Nanobody edits against an Alba-like protein

Our target is the DNA/RNA-binding protein Alba-like domain-containing protein of Ichthyophthirius multifiliis.

Target sequence: MSEQQQNQRQQHNSSTINVSRTTTSRTIQTRIKGALNHHEKVTVSGIGSAVENVVQSVAELQQKKLVVIAKTTTNLANQQSQRQSHQLLVELTRGEEFKLGGNQQQEQN

Starting nanobody, numbered sequentially along the chain: QVQLQESGGGLVQAGGSLRLSCAASGSNSPFLVAGWYRQAPGKQREFVAISLLGAIVYAGSVKGRFTISRDNAKNTVYLQMNSLEPEDTAVYYCNVWVGGNRYWGQGTQVTVSA

Here is the predicted structure of the unmutated complex.
Amino acid sequence: MSEQQQNQRQQHNSSTINVSRTTTSRTIQTRIKGALNHHEKVTVSGIGSAVENVVQSVAELQQKKLVVIAKTTTNLANQQSQRQSHQLLVELTRGEEFKLGGNQQQEQN
Amino acid sequence: QVQLQESGGGLVQAGGSLRLSCAASGSNSPFLVAGWYRQAPGKQREFVAISLLGAIVYAGSVKGRFTISRDNAKNTVYLQMNSLEPEDTAVYYCNVWVGGNRYWGQGTQVTVSA
């Protein structure tokens, strides 16, 4: 992307991907890579058992050096109910092997 | 091929401590990710402590009381649990990512009595 397109995207430049317990690591990774083509920072969020999938997808992308963890946050979700669940939020930036535009083809898998 | 063996659970009174261990066999690679999860009766499995590359994360309810650690030479991850409360009662599972694959332990029961 050009520097001008990066500046325009910075006006919209955070994105949050909320995952469910059924969202596969592959789908999460595809969404992360797609969002990092358009945003400087992408937050992936999972609640309760969905955290397992967040962790797996982030770890696989870290192994490929496609992402770097910038920040982690934990919260209690569903505080209005007796079924409170822990939420994990992982804020990611592009890793050293990330190539703008080049990683979108992995959605085809 | 990779097998996980969990140990260290049991019955303990509130305020007590336990140390959980999860040892992997069948792989010489260090863990990429290691973590502890728990499931209480009637609840979904939730994370407790996760050792990611570049970050250690604790659930807020255990922060300051529980410590995750690794011994990569032994392919083992630990959970030191201090100041245990009845609400910590659950089956605890280790989860590791090693050699490109994710493995779950069979679970170990922790019961904290008042």

Every structure here, and every gain, loss or tie, is a computational estimate rather than a measurement.

We begin with Trp97Leu, in the binder's CDR3. This candidate is predicted to bind more tightly than its parent, the starting design. Tryptophan lies against the target's helical residues Ala59, Glu60 and Gln63, whereas leucine rests on Gln56. The smaller side chain may let its neighbors settle, since binder Leu32 now reaches target Glu60 and binder Arg102 hydrogen-bonds to target Asn53. This becomes the parent.

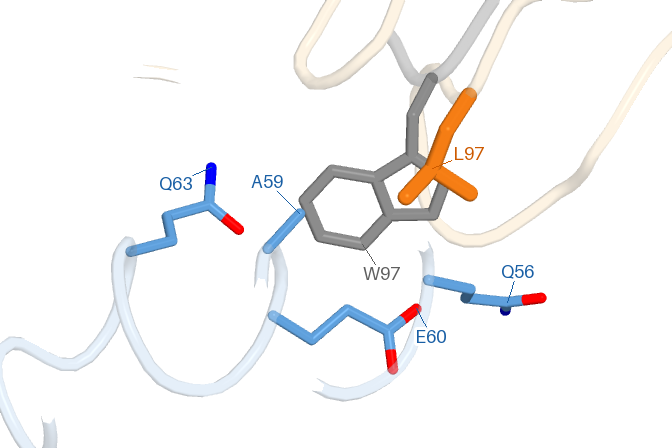
Trp97Leu, with the old side chain gray, the new one orange, and target Gln56, Ala59, Glu60 and Gln63 blue. Only one of the repeated predictions is pictured each time, with dashes for its possible hydrogen bonds; the description keeps to bonds found in a majority of the models.

Next comes Val33Leu, in CDR1. Relative to the parent, it makes the predicted interaction much weaker. Valine touches target Val55, but leucine finds no stable partner. The binder shifts, and its Leu32 loses target Ala59, Glu60 and Gln63, so the longer side chain seems hard to accommodate in this setting. We keep the parent.

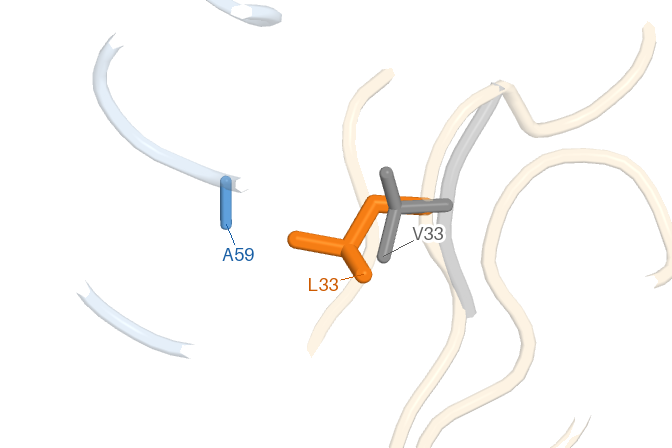
Val33Leu near target Ala59, with the old binder laid onto the new pose.

Now we combine Ser29Glu and Val33Leu in CDR1 with Leu97Asn in CDR3. I'd call this a winner for predicted binding. Binder position 29 has no lasting target contact before or after. Leu33 now lies against target Val55 and Gln56, and Asn97 replaces packing on Gln56 with a hydrogen bond, a natural pairing of amides. Binder Leu52 gains target Ala59, although Leu32 gives up that residue and Glu60. No edit earns the credit alone, but Leu33 evidently depends on its company. All three carry forward into the new parent.

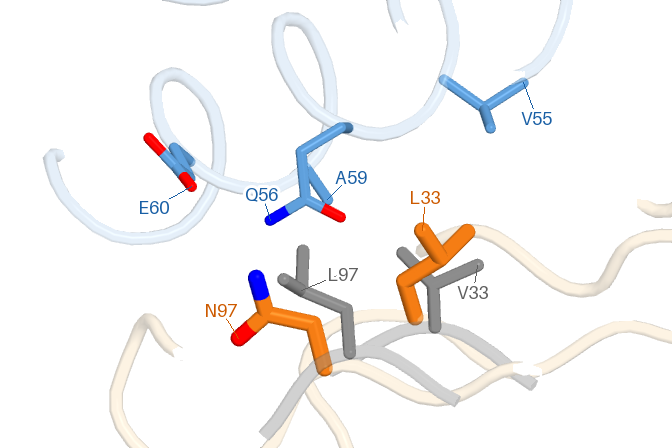
Val33Leu and Leu97Asn beside target Val55, Gln56, Ala59 and Glu60.

Consider Val57Leu, in CDR2. Judged against the parent, it greatly diminishes modelled binding. Both side chains touch the target's strand residues Thr72 and Leu88, so the contacts don't explain the drop. We leave it behind.

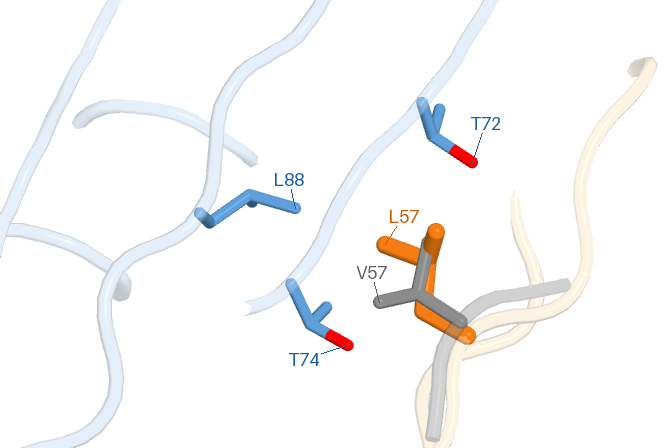
Val57Leu beside target Thr72, Thr74 and Leu88.

The next candidate joins Leu32Phe, Val57Leu and Arg102Thr. Under these edits, expected affinity falls sharply, and no reliable bound arrangement emerges. In the parent, binder Leu32 touches target Gln63, while Arg102 bonds to target Asn53 and leans on Gln56, a reach threonine probably lacks. Val57Leu is already costly alone, so we can't judge the other two.

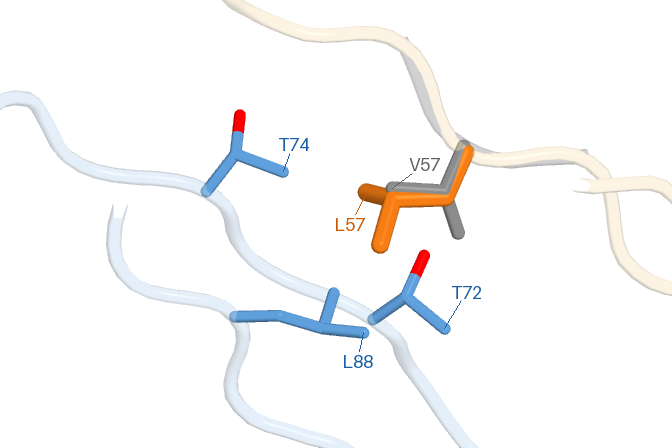
Val57Leu laid onto the parent's pose, near target Thr72, Thr74 and Leu88.

For Leu53Gly, in CDR2, the prediction comes back about level with the parent. The hydrogen bond to target Gln62 involves the backbone and survives the loss of the side chain, while binder Leu52 picks up target Val58. The leucine at 53 appears dispensable, but with no clear gain the parent stays.

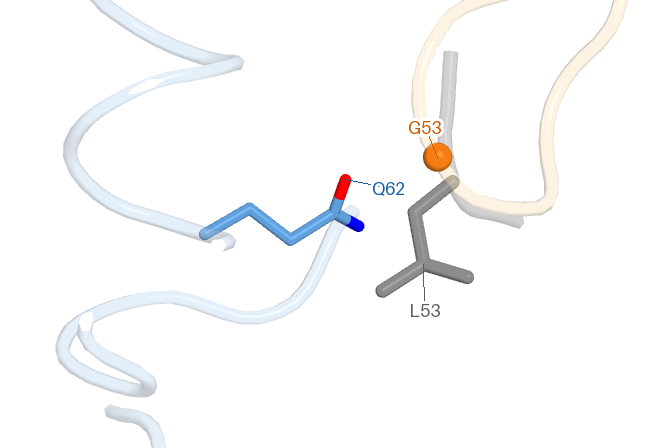
Leu53Gly beside target Gln62.

With Val57Ile, the complex is predicted to hold about as tightly as the parent's. Isoleucine keeps the contacts with target Thr72 and Leu88. Like valine, and unlike leucine, it branches at the beta carbon, so I infer that shape matters here beyond simple hydrophobicity. We retain valine.

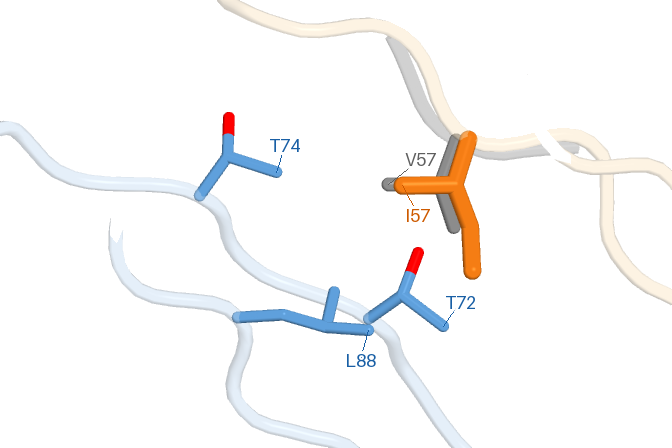
Val57Ile beside target Thr72, Thr74 and Leu88.

Now take Leu52Thr, Leu53Tyr and Arg102Asn. Relative to the parent, they make the computed interaction far weaker, and the binder cannot be placed with confidence. The parent's Leu52, in CDR2, covers a hydrophobic patch of target Val55, Ala59 and Ile69. A small, polar threonine may cover it poorly, and asparagine may fall short of target Asn53, but we can't separate these effects from the added tyrosine. None is kept.

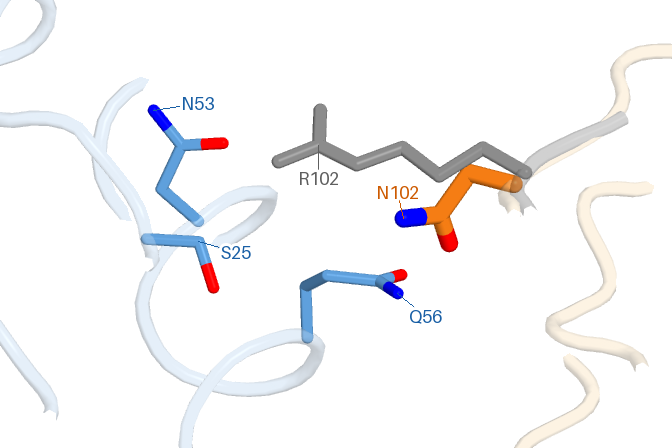
Arg102Asn laid onto the parent's pose, near target Ser25, Asn53 and Gln56.

We turn to Leu33Phe, Leu53Asn and Arg102Ser. I'd call this set a heavy loser for predicted binding. Without a dependable pose, we have no new contacts to read. Serine is much shorter than the arginine that spans target Asn53 and Gln56, which makes it one suspect among three. The parent stands.

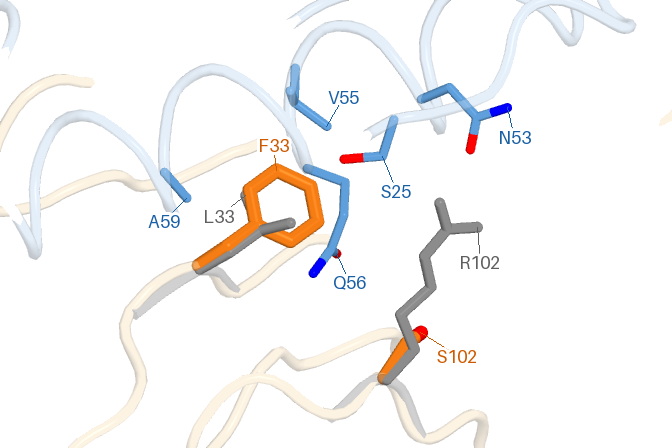
Leu33Phe and Arg102Ser laid onto the parent's pose, near target Ser25, Asn53, Val55, Gln56 and Ala59.

Here we have Leu33Tyr together with Leu52Met and Ala55Lys in CDR2. Judged against the parent, they diminish predicted binding. Tyr33 keeps target Val55 and Gln56, adds Ala59 and hydrogen-bonds to Gln56, while Lys55 touches target Ile69 as alanine does. Met52, however, holds only target Val55, losing Ala59 and Ile69. Thinner coverage of that patch, or a charge beside it, may outweigh the new contacts. We pass on all three.

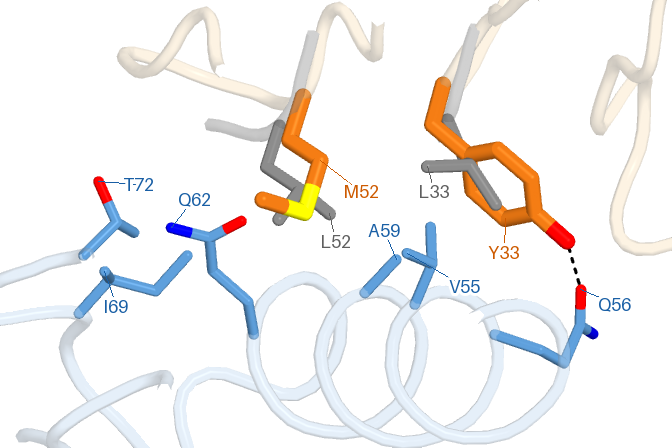
Leu33Tyr and Leu52Met beside target Val55, Gln56, Ala59, Gln62, Ile69 and Thr72.

Under Ile50Leu, also in CDR2, expected affinity drops steeply. Isoleucine sits against target Val55, whereas the leucine variant has no convincing placement. These side chains are isomers, so moving a branch may be enough to spoil the fit. Isoleucine stays.

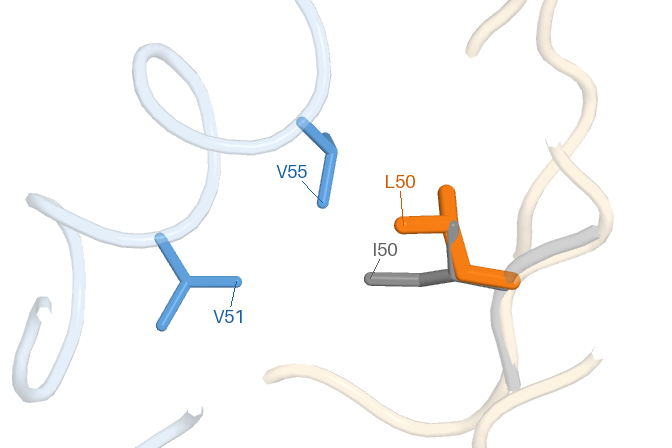
Ile50Leu laid onto the parent's pose, near target Val51 and Val55.

For Leu53Gly, Val57Leu and Asn97Trp together, the prediction is far worse than for the parent, and the binding mode is uncertain. Glycine is tolerated alone, while Leu57 could by itself account for a large loss. Tryptophan also removes the amide that bonds to target Gln56, though its share is unknown. We discard the set.

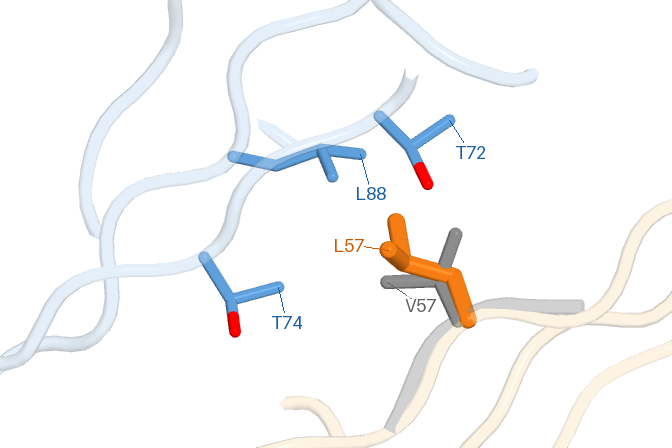
Val57Leu laid onto the parent's pose, near target Thr72, Thr74 and Leu88.

Now we try Leu33Phe by itself. This complex is predicted to be about as tight as the parent's. The ring preserves the contacts with target Val55 and Gln56 and extends to Ala59. There seems to be room for an aromatic here, but the extra contact brings no evident benefit, so leucine remains.

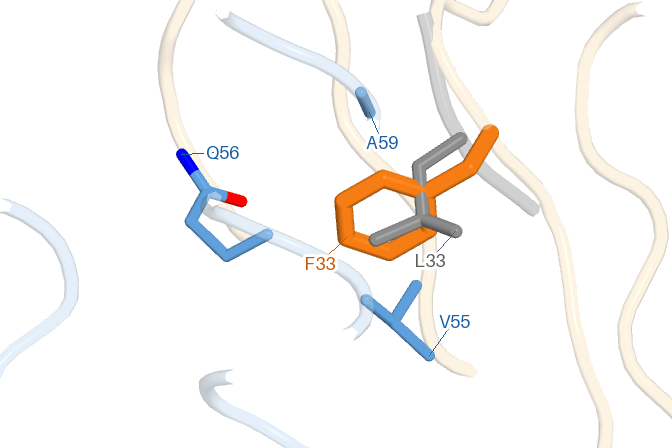
Leu33Phe beside target Val55, Gln56 and Ala59.

Next is Leu52Ile. Relative to the parent, it weakens the modelled interaction greatly. Of target Val55, Ala59 and Ile69, isoleucine retains only Ile69, and binder Asn97 loses its hydrogen bond to target Gln56. As with methionine, a nonpolar side chain covers just part of the patch, suggesting that leucine's shape is what bridges helix and strand. We keep Leu52.

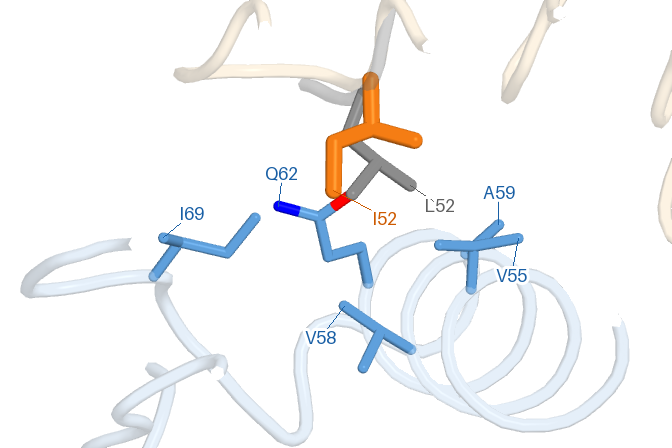
Leu52Ile beside target Val55, Val58, Ala59, Gln62 and Ile69.

Then we combine Leu33Phe, Leu52Glu and Asn97Arg. I'd call this a major loser for predicted binding, with no trustworthy pose. Phe33 is neutral alone, so suspicion falls on the others. Glutamate would bring a charge to the target's hydrophobic patch, and arginine may be too long to reproduce the bond to target Gln56. The parent is unchanged.

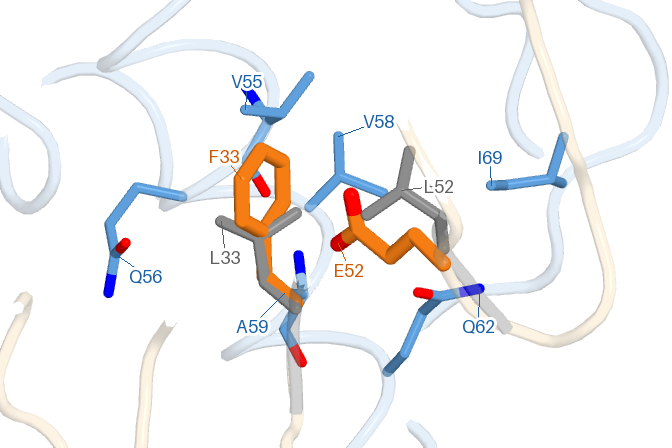
Leu52Glu and Leu33Phe laid onto the parent's pose, near target Val55, Gln56, Val58, Ala59, Gln62 and Ile69.

Consider Leu53Gly, Asn97Thr and Arg102Asn. Judged against the parent, they severely reduce computed binding, and leave the binder's position unresolved. Both CDR3 edits shorten side chains that hydrogen-bond to the target helix, at Gln56 and Asn53 respectively. Since glycine alone is neutral, these are the likelier causes, singly or jointly. None goes forward.

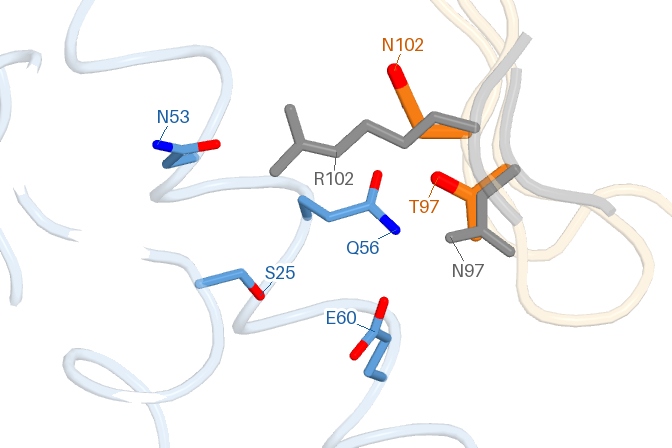
Arg102Asn and Asn97Thr laid onto the parent's pose, near target Ser25, Asn53, Gln56 and Glu60.

Under Leu33Ile, Leu53Asp and Arg102His, predicted affinity goes down a long way, again without a credible pose. The edits change the branching against target Val55 and Gln56, introduce a charge near target Gln62, and remove the arginine that reaches target Asn53. Any could contribute, and we keep the parent.

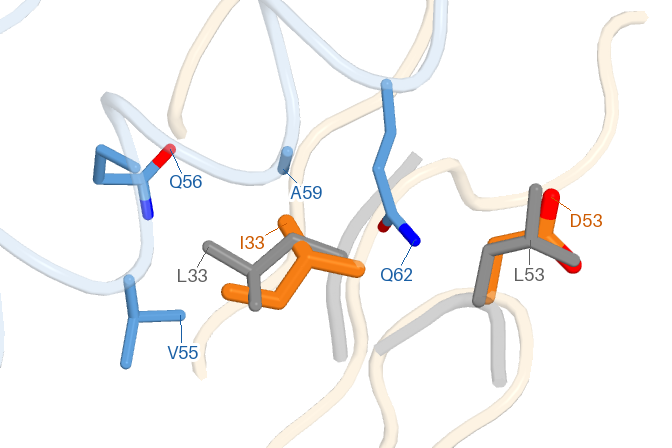
Leu33Ile and Leu53Asp beside target Val55, Gln56, Ala59 and Gln62.

Our best design therefore differs from the start by Ser29Glu, Val33Leu and Trp97Asn. It is predicted to bind far better, with a confidently modelled interface.

Its sequence is: QVQLQESGGGLVQAGGSLRLSCAASGSNEPFLLAGWYRQAPGKQREFVAISLLGAIVYAGSVKGRFTISRDNAKNTVYLQMNSLEPEDTAVYYCNVNVGGNRYWGQGTQVTVSA

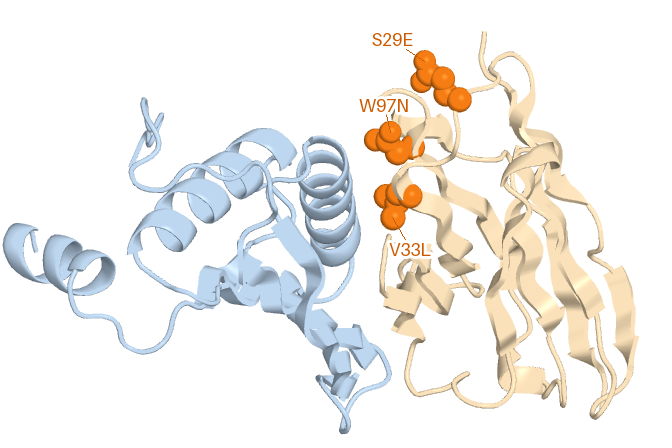
The whole final complex, with the target pale blue, the binder pale orange, and side chains that differ from the start as orange spheres.

So what does this target want? The predictions favor closely fitted hydrophobic side chains in CDR2: Ile50 against target Val55, Leu52 across target Val55, Ala59 and Ile69, and valine or isoleucine at binder position 57 against target Thr72 and Leu88. They argue against leucine at 50 or 57 and isoleucine at 52, however conservative those swaps look.

Along the polar side of the target helix, they favor binder Asn97 and Arg102, hydrogen-bonding to target Gln56 and Asn53. Every candidate that replaces either fares much worse, though always with other edits present. Binder position 33 accepts leucine or phenylalanine once Glu29 and Asn97 are in place, and position 53 seems to contribute mainly its backbone bond to target Gln62.

The modelled interface also rests on framework residues we never vary. Binder Tyr37, Arg45 and Trp104 surround target Glu52, with Arg45 forming a salt bridge, and binder Phe47 lies against target Val51, Thr74 and His86. With those retained, the predictions favor preserving shape at the hydrophobic patch and hydrogen bonds beside it over simply adding contacts.